Refining a minibinder against pyridoxamine 5'-phosphate oxidase

We start with a 63-residue minibinder that lays its first helix against pyridoxamine 5'-phosphate oxidase from Legionellaceae. No binder here has been made or tested, so all structures and outcomes are computed.

Here is the target: MPFELLNQWLNEEKEAGAPNPKQAVLSTATLQAIPHSRVVAIREISTEALLFFTQKGTRKVIELENNPRASLLFWFELKQRQVILEGFVERLSKVENERYWHTYPQTAQIRFTAYAPTSTQPIASKEVIENKKRQLKMEYGRKLLPFNPFYCGFRLKPTKFVFYALRSDELSDVTEYTWRDNQWYSQILSP

And here is the starting design: GFFFDEQNDVLLVELKDLADKQGVDKNDIDEDKIKDELDDLMRRFPGDPELQSVARRIRRLVR

Along that first helix, binder Q7 hydrogen-bonds with target N20 and V39, while binder D9 forms a salt bridge with target R111. The loop that follows runs past target P105, Q106, T107 and R142, and the third helix rests against target P19. Each round makes its swaps on the best design so far.

We begin with E to Q at position 6 and Q to N at position 7. The variant's predicted grip is far looser than before. Binder E6 only grazes target R111 and F112, whereas Q7 is closely engaged, so shortening Q7 is the natural suspect. But the variant has no reliable placement, and we cannot separate the swaps.

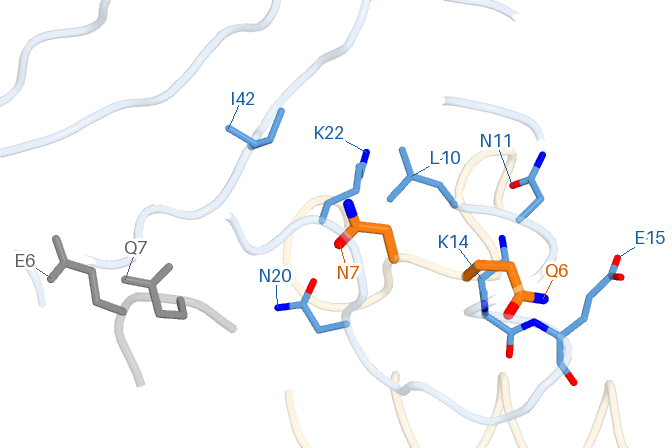
Q to N at position 7 and E to Q at position 6 are overlaid on the earlier pose near target K14, N20 and K22, with old side chains gray, new ones orange and target residues blue. These views use one predicted model apiece and draw its polar contacts as dashes; some don't hold up in repeat predictions, and the text doesn't count them.

Round two pairs E to Q at position 6 with D to Y at position 28. In the prediction, this looks like neither a better nor a worse binder. Binder Q6 reaches target Y115, and binder Y28 trades a salt bridge with target R142 for packing against R142 and Q106. Gains and losses may cancel, and we keep the starting design.

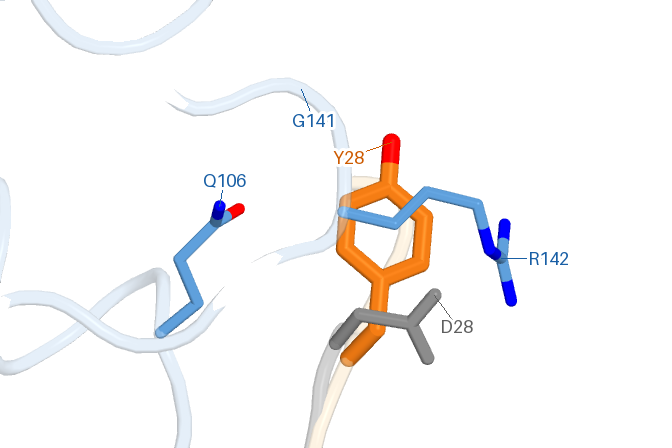
D to Y at position 28 is shown with target Q106 and R142.

Now we combine Q to N at position 7 with D to Y at position 28. The computed outcome is a steep decline in binding. No dependable pose emerges. Since Y28 is tolerated in round two, suspicion again falls on N7, at least in this setting.

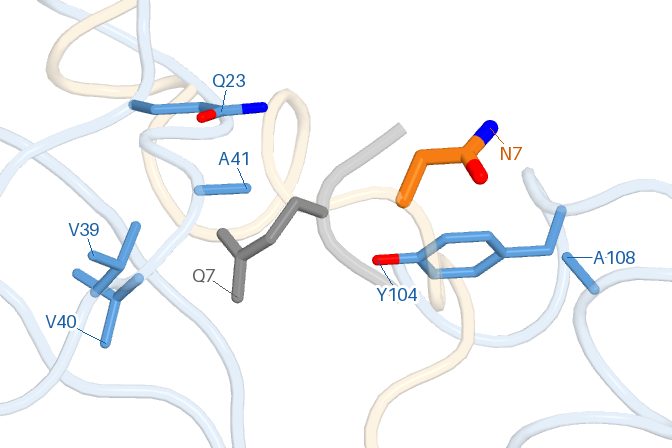
Q to N at position 7 is overlaid on the earlier pose beside target Q23, V39 and A41.

With E to D at position 31 and L to T at position 61, the binder is predicted to grip far worse. Beforehand, binder E31 bonds with target T107 and R111, and binder L61 leans on target P19. Smaller side chains might fall short of those partners, but we have no trustworthy structure to check.

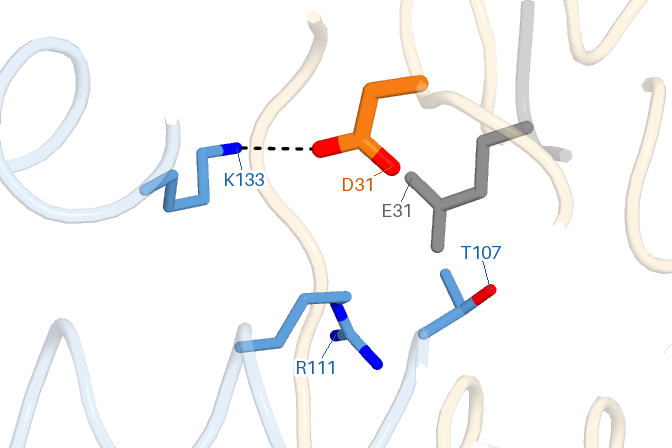
E to D at position 31 appears with target T107, R111 and K133.

Next come Q to N at position 7 and K to M at position 26. This variant is predicted to bind more tightly, and we carry both swaps forward. Binder N7 keeps the glutamine's contacts, adds packing against target V40 and A41, and hydrogen-bonds to the A41 backbone. The shorter amide seems to fit this strand well. In the binder's loop, M26 only brushes target P105, as the lysine does. The contacts do not explain why N7 fares so differently alongside M26.

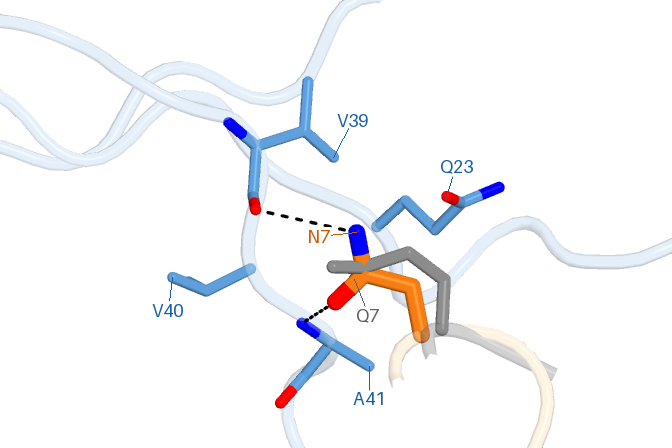
Q to N at position 7 is shown against target Q23, V39, V40 and A41.

Introduce N to V at position 7 and E to W at position 14, and you get a large drop in predicted binding. The binder finds no convincing position. Valine cannot make the side-chain hydrogen bonds that N7 offers the target strand, which may be the cause. Binder E14 has no lasting contact, though a bulky tryptophan could bring trouble of its own.

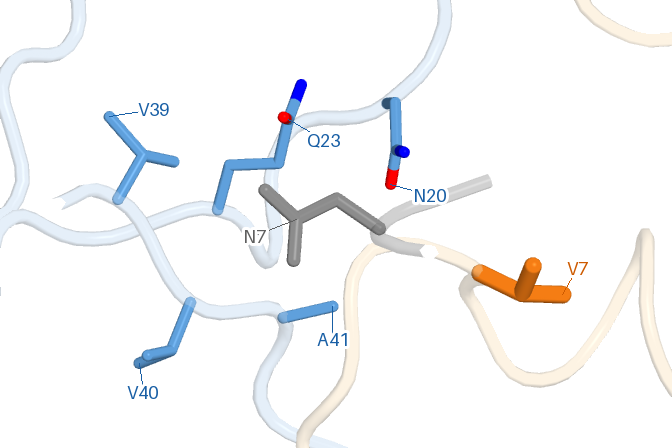
N to V at position 7 is overlaid on the earlier pose near target N20, V39 and A41.

Round seven takes E to D at position 6 and N to F at position 7. The modelled grip is looser than before. Binder F7 still lies against target Q23, V39 and A41, but the hydrogen bonds to the strand are gone, suggesting that packing alone is a poor substitute. Binder D6 merely skims target A41.

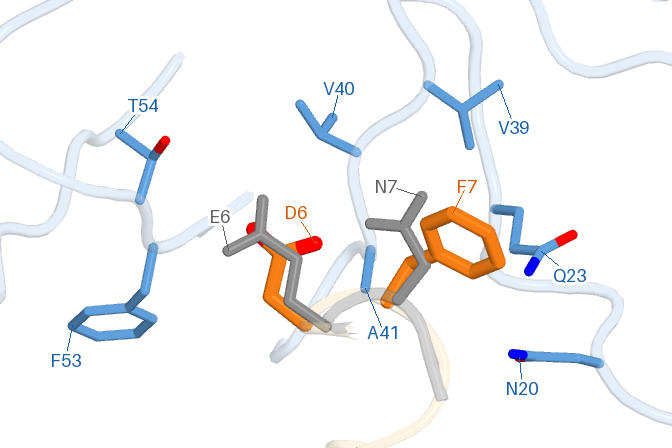
N to F at position 7 and E to D at position 6 appear with target Q23, V39 and A41.

Then we try N to H at position 7 and L to K at position 11. This is predicted to be a far worse binder, with no settled pose. Histidine may not match the amide's bonding geometry, and lysine puts a charge where binder L11 rests on target N20. Either could contribute.

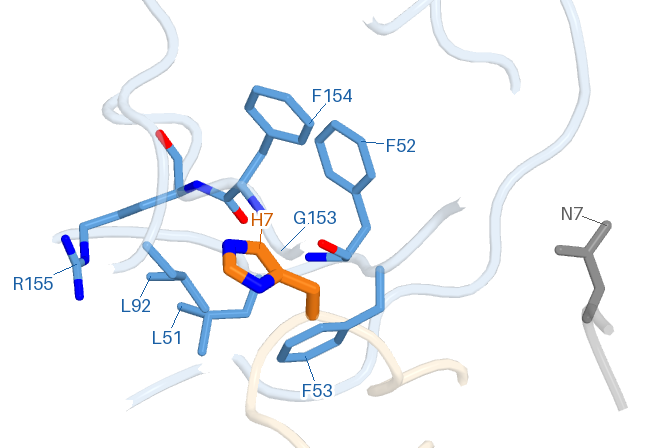
N to H at position 7 is overlaid on the earlier pose, with target F52, F53 and F154 drawn.

We now make a single swap, E to Q at position 6. Predicted binding is essentially unchanged. Binder Q6 sits against target R111 and Y115, where the glutamate only grazes R111, so extra contact need not bring a benefit. We keep E6.

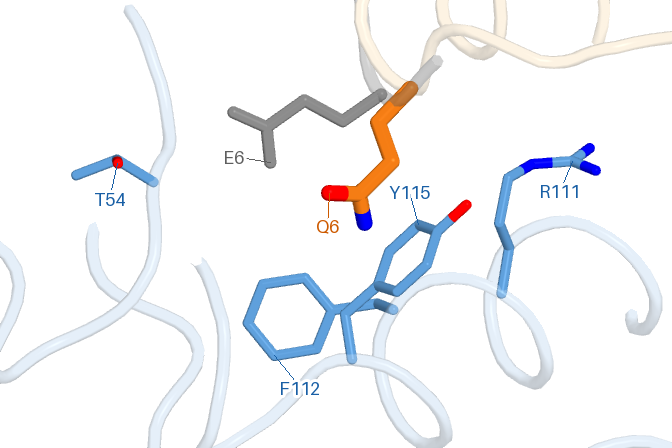
E to Q at position 6 is shown with target R111, F112 and Y115.

With F to Y at position 3 and K to H at position 16, the binder is expected to grip worse. Binder Y3 loses the phenylalanine's contact with target T107. Binder H16 stays on target P105 but loses the lysine's hydrogen bond to the target T103 backbone, perhaps for lack of reach. Binder N7 also loses part of its hold on the strand, and new loop bonds to target Q106, T107 and R142 apparently do not compensate.

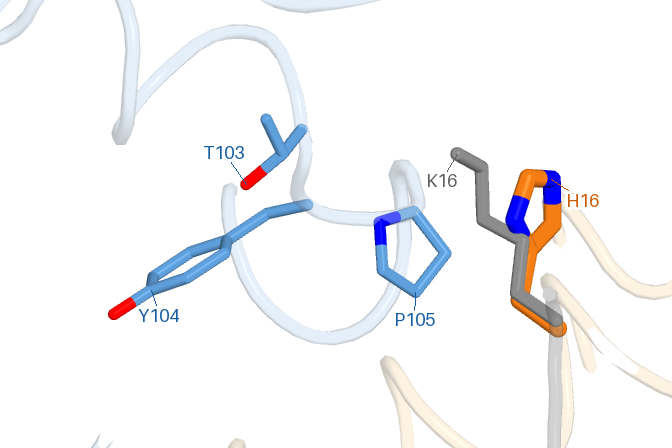
K to H at position 16 appears beside target T103, Y104 and P105.

Round eleven brings F to W at position 3 and L to K at position 11. The variant is predicted to bind far less tightly, and it cannot be placed with confidence. Both swaps alter packing residues, binder F3 on target T107 and binder L11 on target N20. K11 also features in round eight, which casts doubt on it without isolating it.

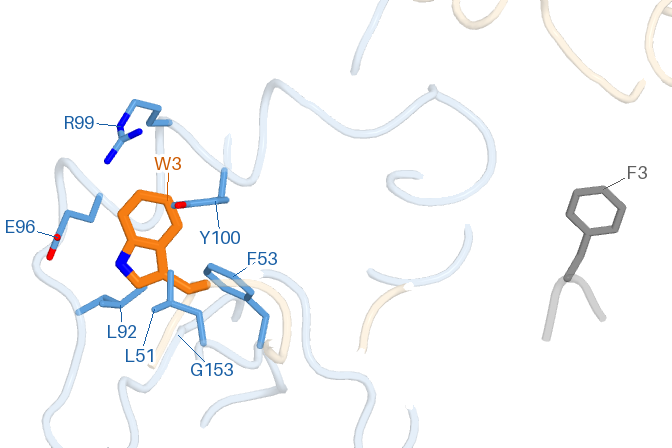
F to W at position 3 is overlaid on the earlier pose, with target F53, R99 and Y100 drawn.

Introduce D to Y at position 28 by itself, and you get an improvement in predicted binding. The salt bridge to target R142 goes, but the ring spreads across target Q106, R142, K143 and L144, and the tyrosine hydrogen-bonds to the R142 backbone. Nearby, binder I29 moves its contact from target P105 to T107, and binder E31 loses its hydrogen bond to T107. The ring's broader fit may explain the difference from round two. Y28 joins N7 and M26.

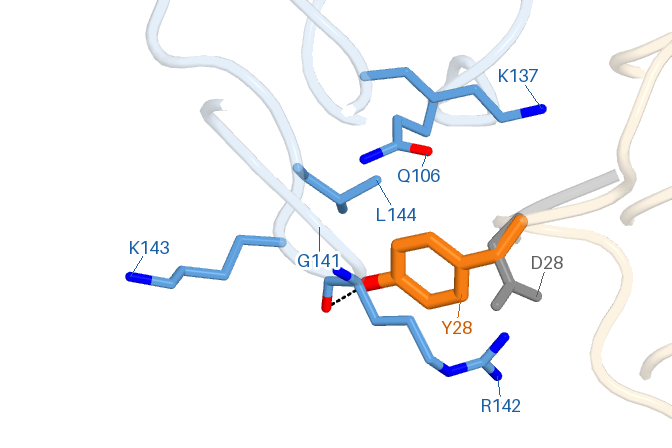
D to Y at position 28 is shown among target Q106, R142, K143 and L144.

Next we take D to G at position 5 and E to F at position 6. The computed grip is tighter than before, and both swaps stay. Where the glutamate hardly engages, binder F6 nestles against target Y104, F112 and Y151, an aromatic patch that plausibly welcomes another ring. Binder G5 makes little contact, but its flexibility could help, so we cannot assign the credit. Elsewhere, binder E31 regains its bond to target T107, while binder F3, F4 and N7 shed some packing.

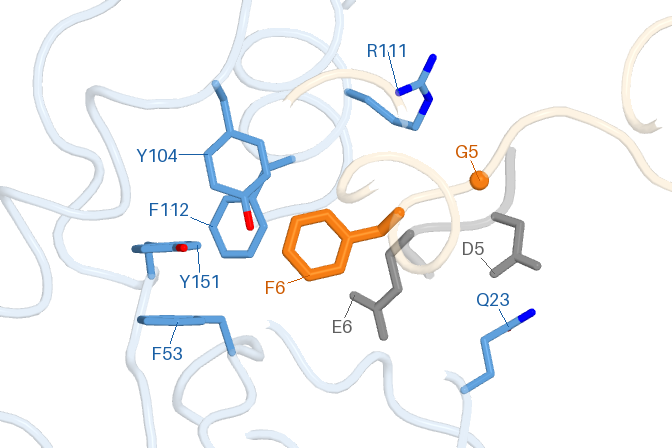
E to F at position 6 and D to G at position 5 appear with target Y104, F112 and Y151.

Round fourteen is V to T at position 10. By prediction, it looks no better or worse than the best design so far. The similarly sized but more polar threonine sits more lightly on target A41 and R43, while binder N8 gains a hydrogen bond to target Q23, possibly offsetting that. V10 stays.

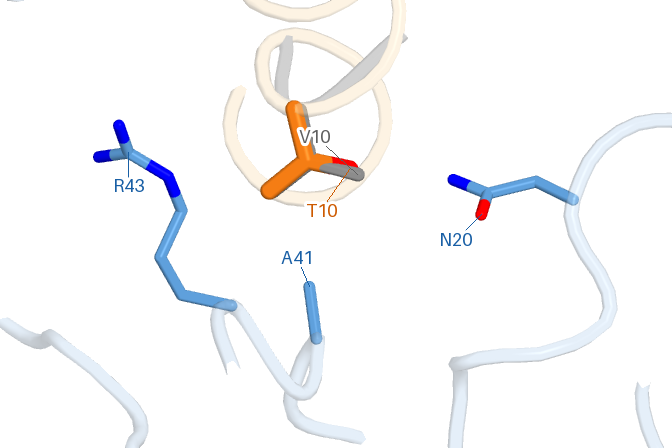
V to T at position 10 is shown near target N20, A41 and R43.

Now we swap L to M at position 11 and N to G at position 27. The predicted outcome is a decline in binding. Binder M11 still meets target N20, and binder G27 keeps the backbone bond to target Q106 but lets go of L144. Its neighbour Y28 loses target K143, L144 and the bond to R142. Glycine may leave the loop too loose to position that ring.

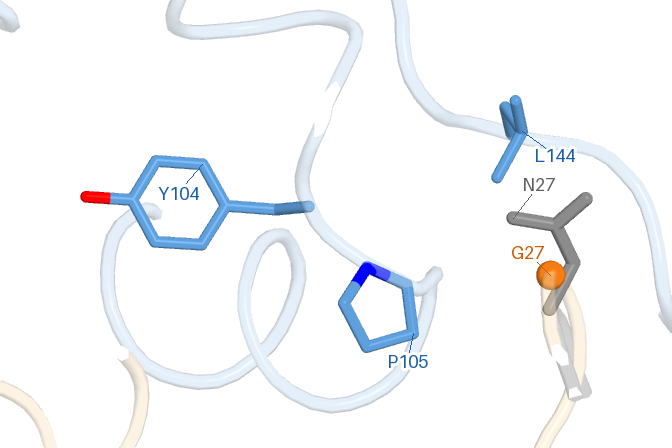
N to G at position 27 appears with target Y104, P105 and L144.

With G to K at position 5 and D to N at position 9, the modelled binder grips far worse and has no reliable pose. Binder D9 normally tucks against target Y104 and A108 and pairs with R111. Removing its charge while adding a lysine near that arginine probably turns attraction toward repulsion.

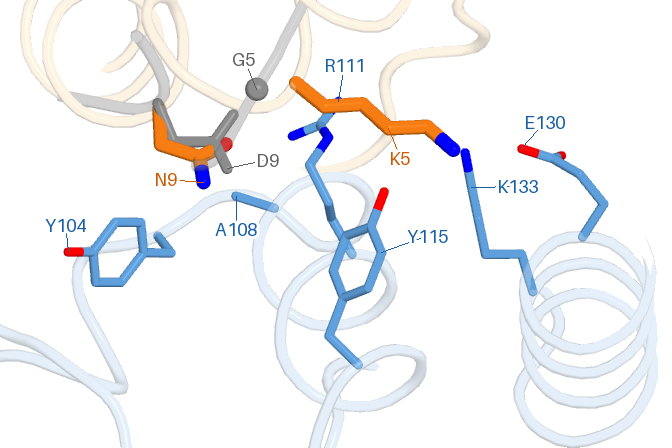
D to N at position 9 and G to K at position 5 are overlaid on the earlier pose near target Y104, A108 and R111.

Then comes F to H at position 6. This variant is predicted to bind about as tightly as the best design so far. Binder H6 keeps target F112 and exchanges Y104 and Y151 for R111 and Y115, so the patch seems to accept a different ring. We retain F6.

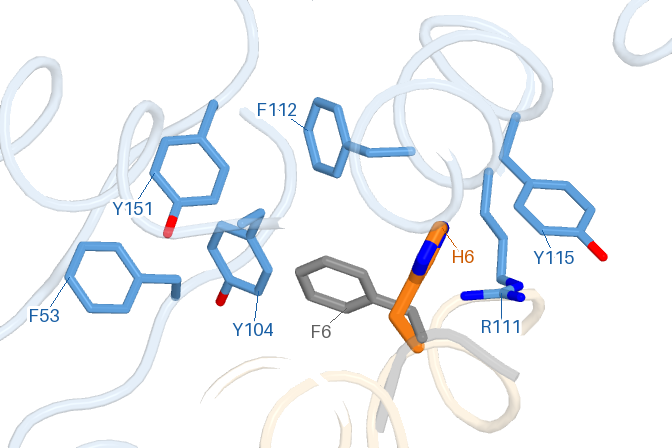
F to H at position 6 is shown among target Y104, R111, F112, Y115 and Y151.

Introduce F to Y at position 6 and R to Q at position 57, and you get a large decline in predicted binding. Binder Y6 keeps target F112 but loses Y104 and Y151, perhaps because its hydroxyl fits poorly, and binder V10 comes off target A41. Binder Q57 holds on to target P19 and replaces a like-charge encounter with target K14 by a hydrogen bond. That looks harmless, which points toward the tyrosine without proving it responsible.

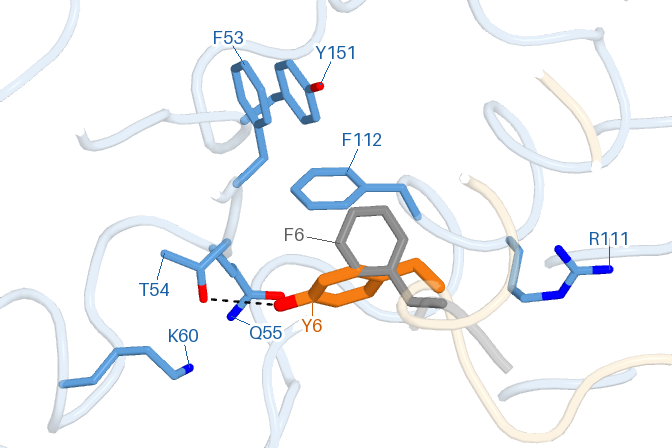
F to Y at position 6 appears with target F53, F112 and Y151.

The best design overall is the one from round thirteen, carrying G5, F6, N7, M26 and Y28. It is predicted to bind far better than the start, with a confidently modelled interface.

Here is its sequence: GFFFGFNNDVLLVELKDLADKQGVDMNYIDEDKIKDELDDLMRRFPGDPELQSVARRIRRLVR

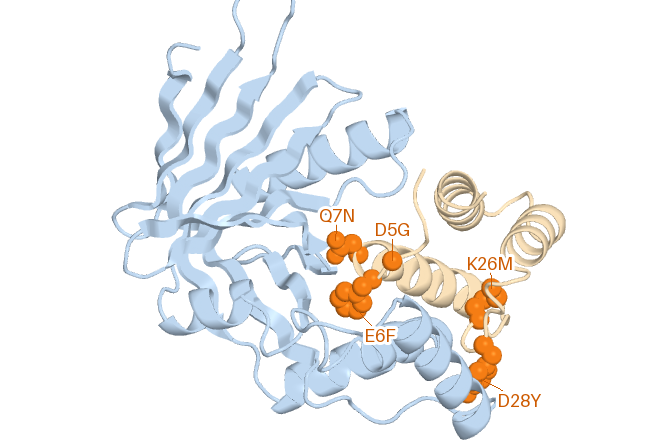
The whole final complex shows the target in pale blue and the binder in pale orange, with side chains that differ from the start as orange spheres.

So what does this target want? The predictions favor a short amide at binder position 7, bonding to the backbone of target V39 and A41, although its benefit appears only with M26 present. They favor phenylalanine at position 6, introduced together with G5, against target Y104, F112 and Y151, with histidine doing about as well. And in this setting they favor tyrosine at position 28, lying along target R142 to L144.

Around those positions, the predictions favor keeping acidic binder D9 and E31 beside target R111, the long K16 reaching target T103, and N27 next to the tyrosine. Position 10 accepts valine or threonine. The things to avoid come from paired swaps, so they are less certain: valine or a ring at binder position 7, lysine at 5 or 11, larger rings at 3, tyrosine at 6, glycine at 27, and smaller side chains at 31 and 61.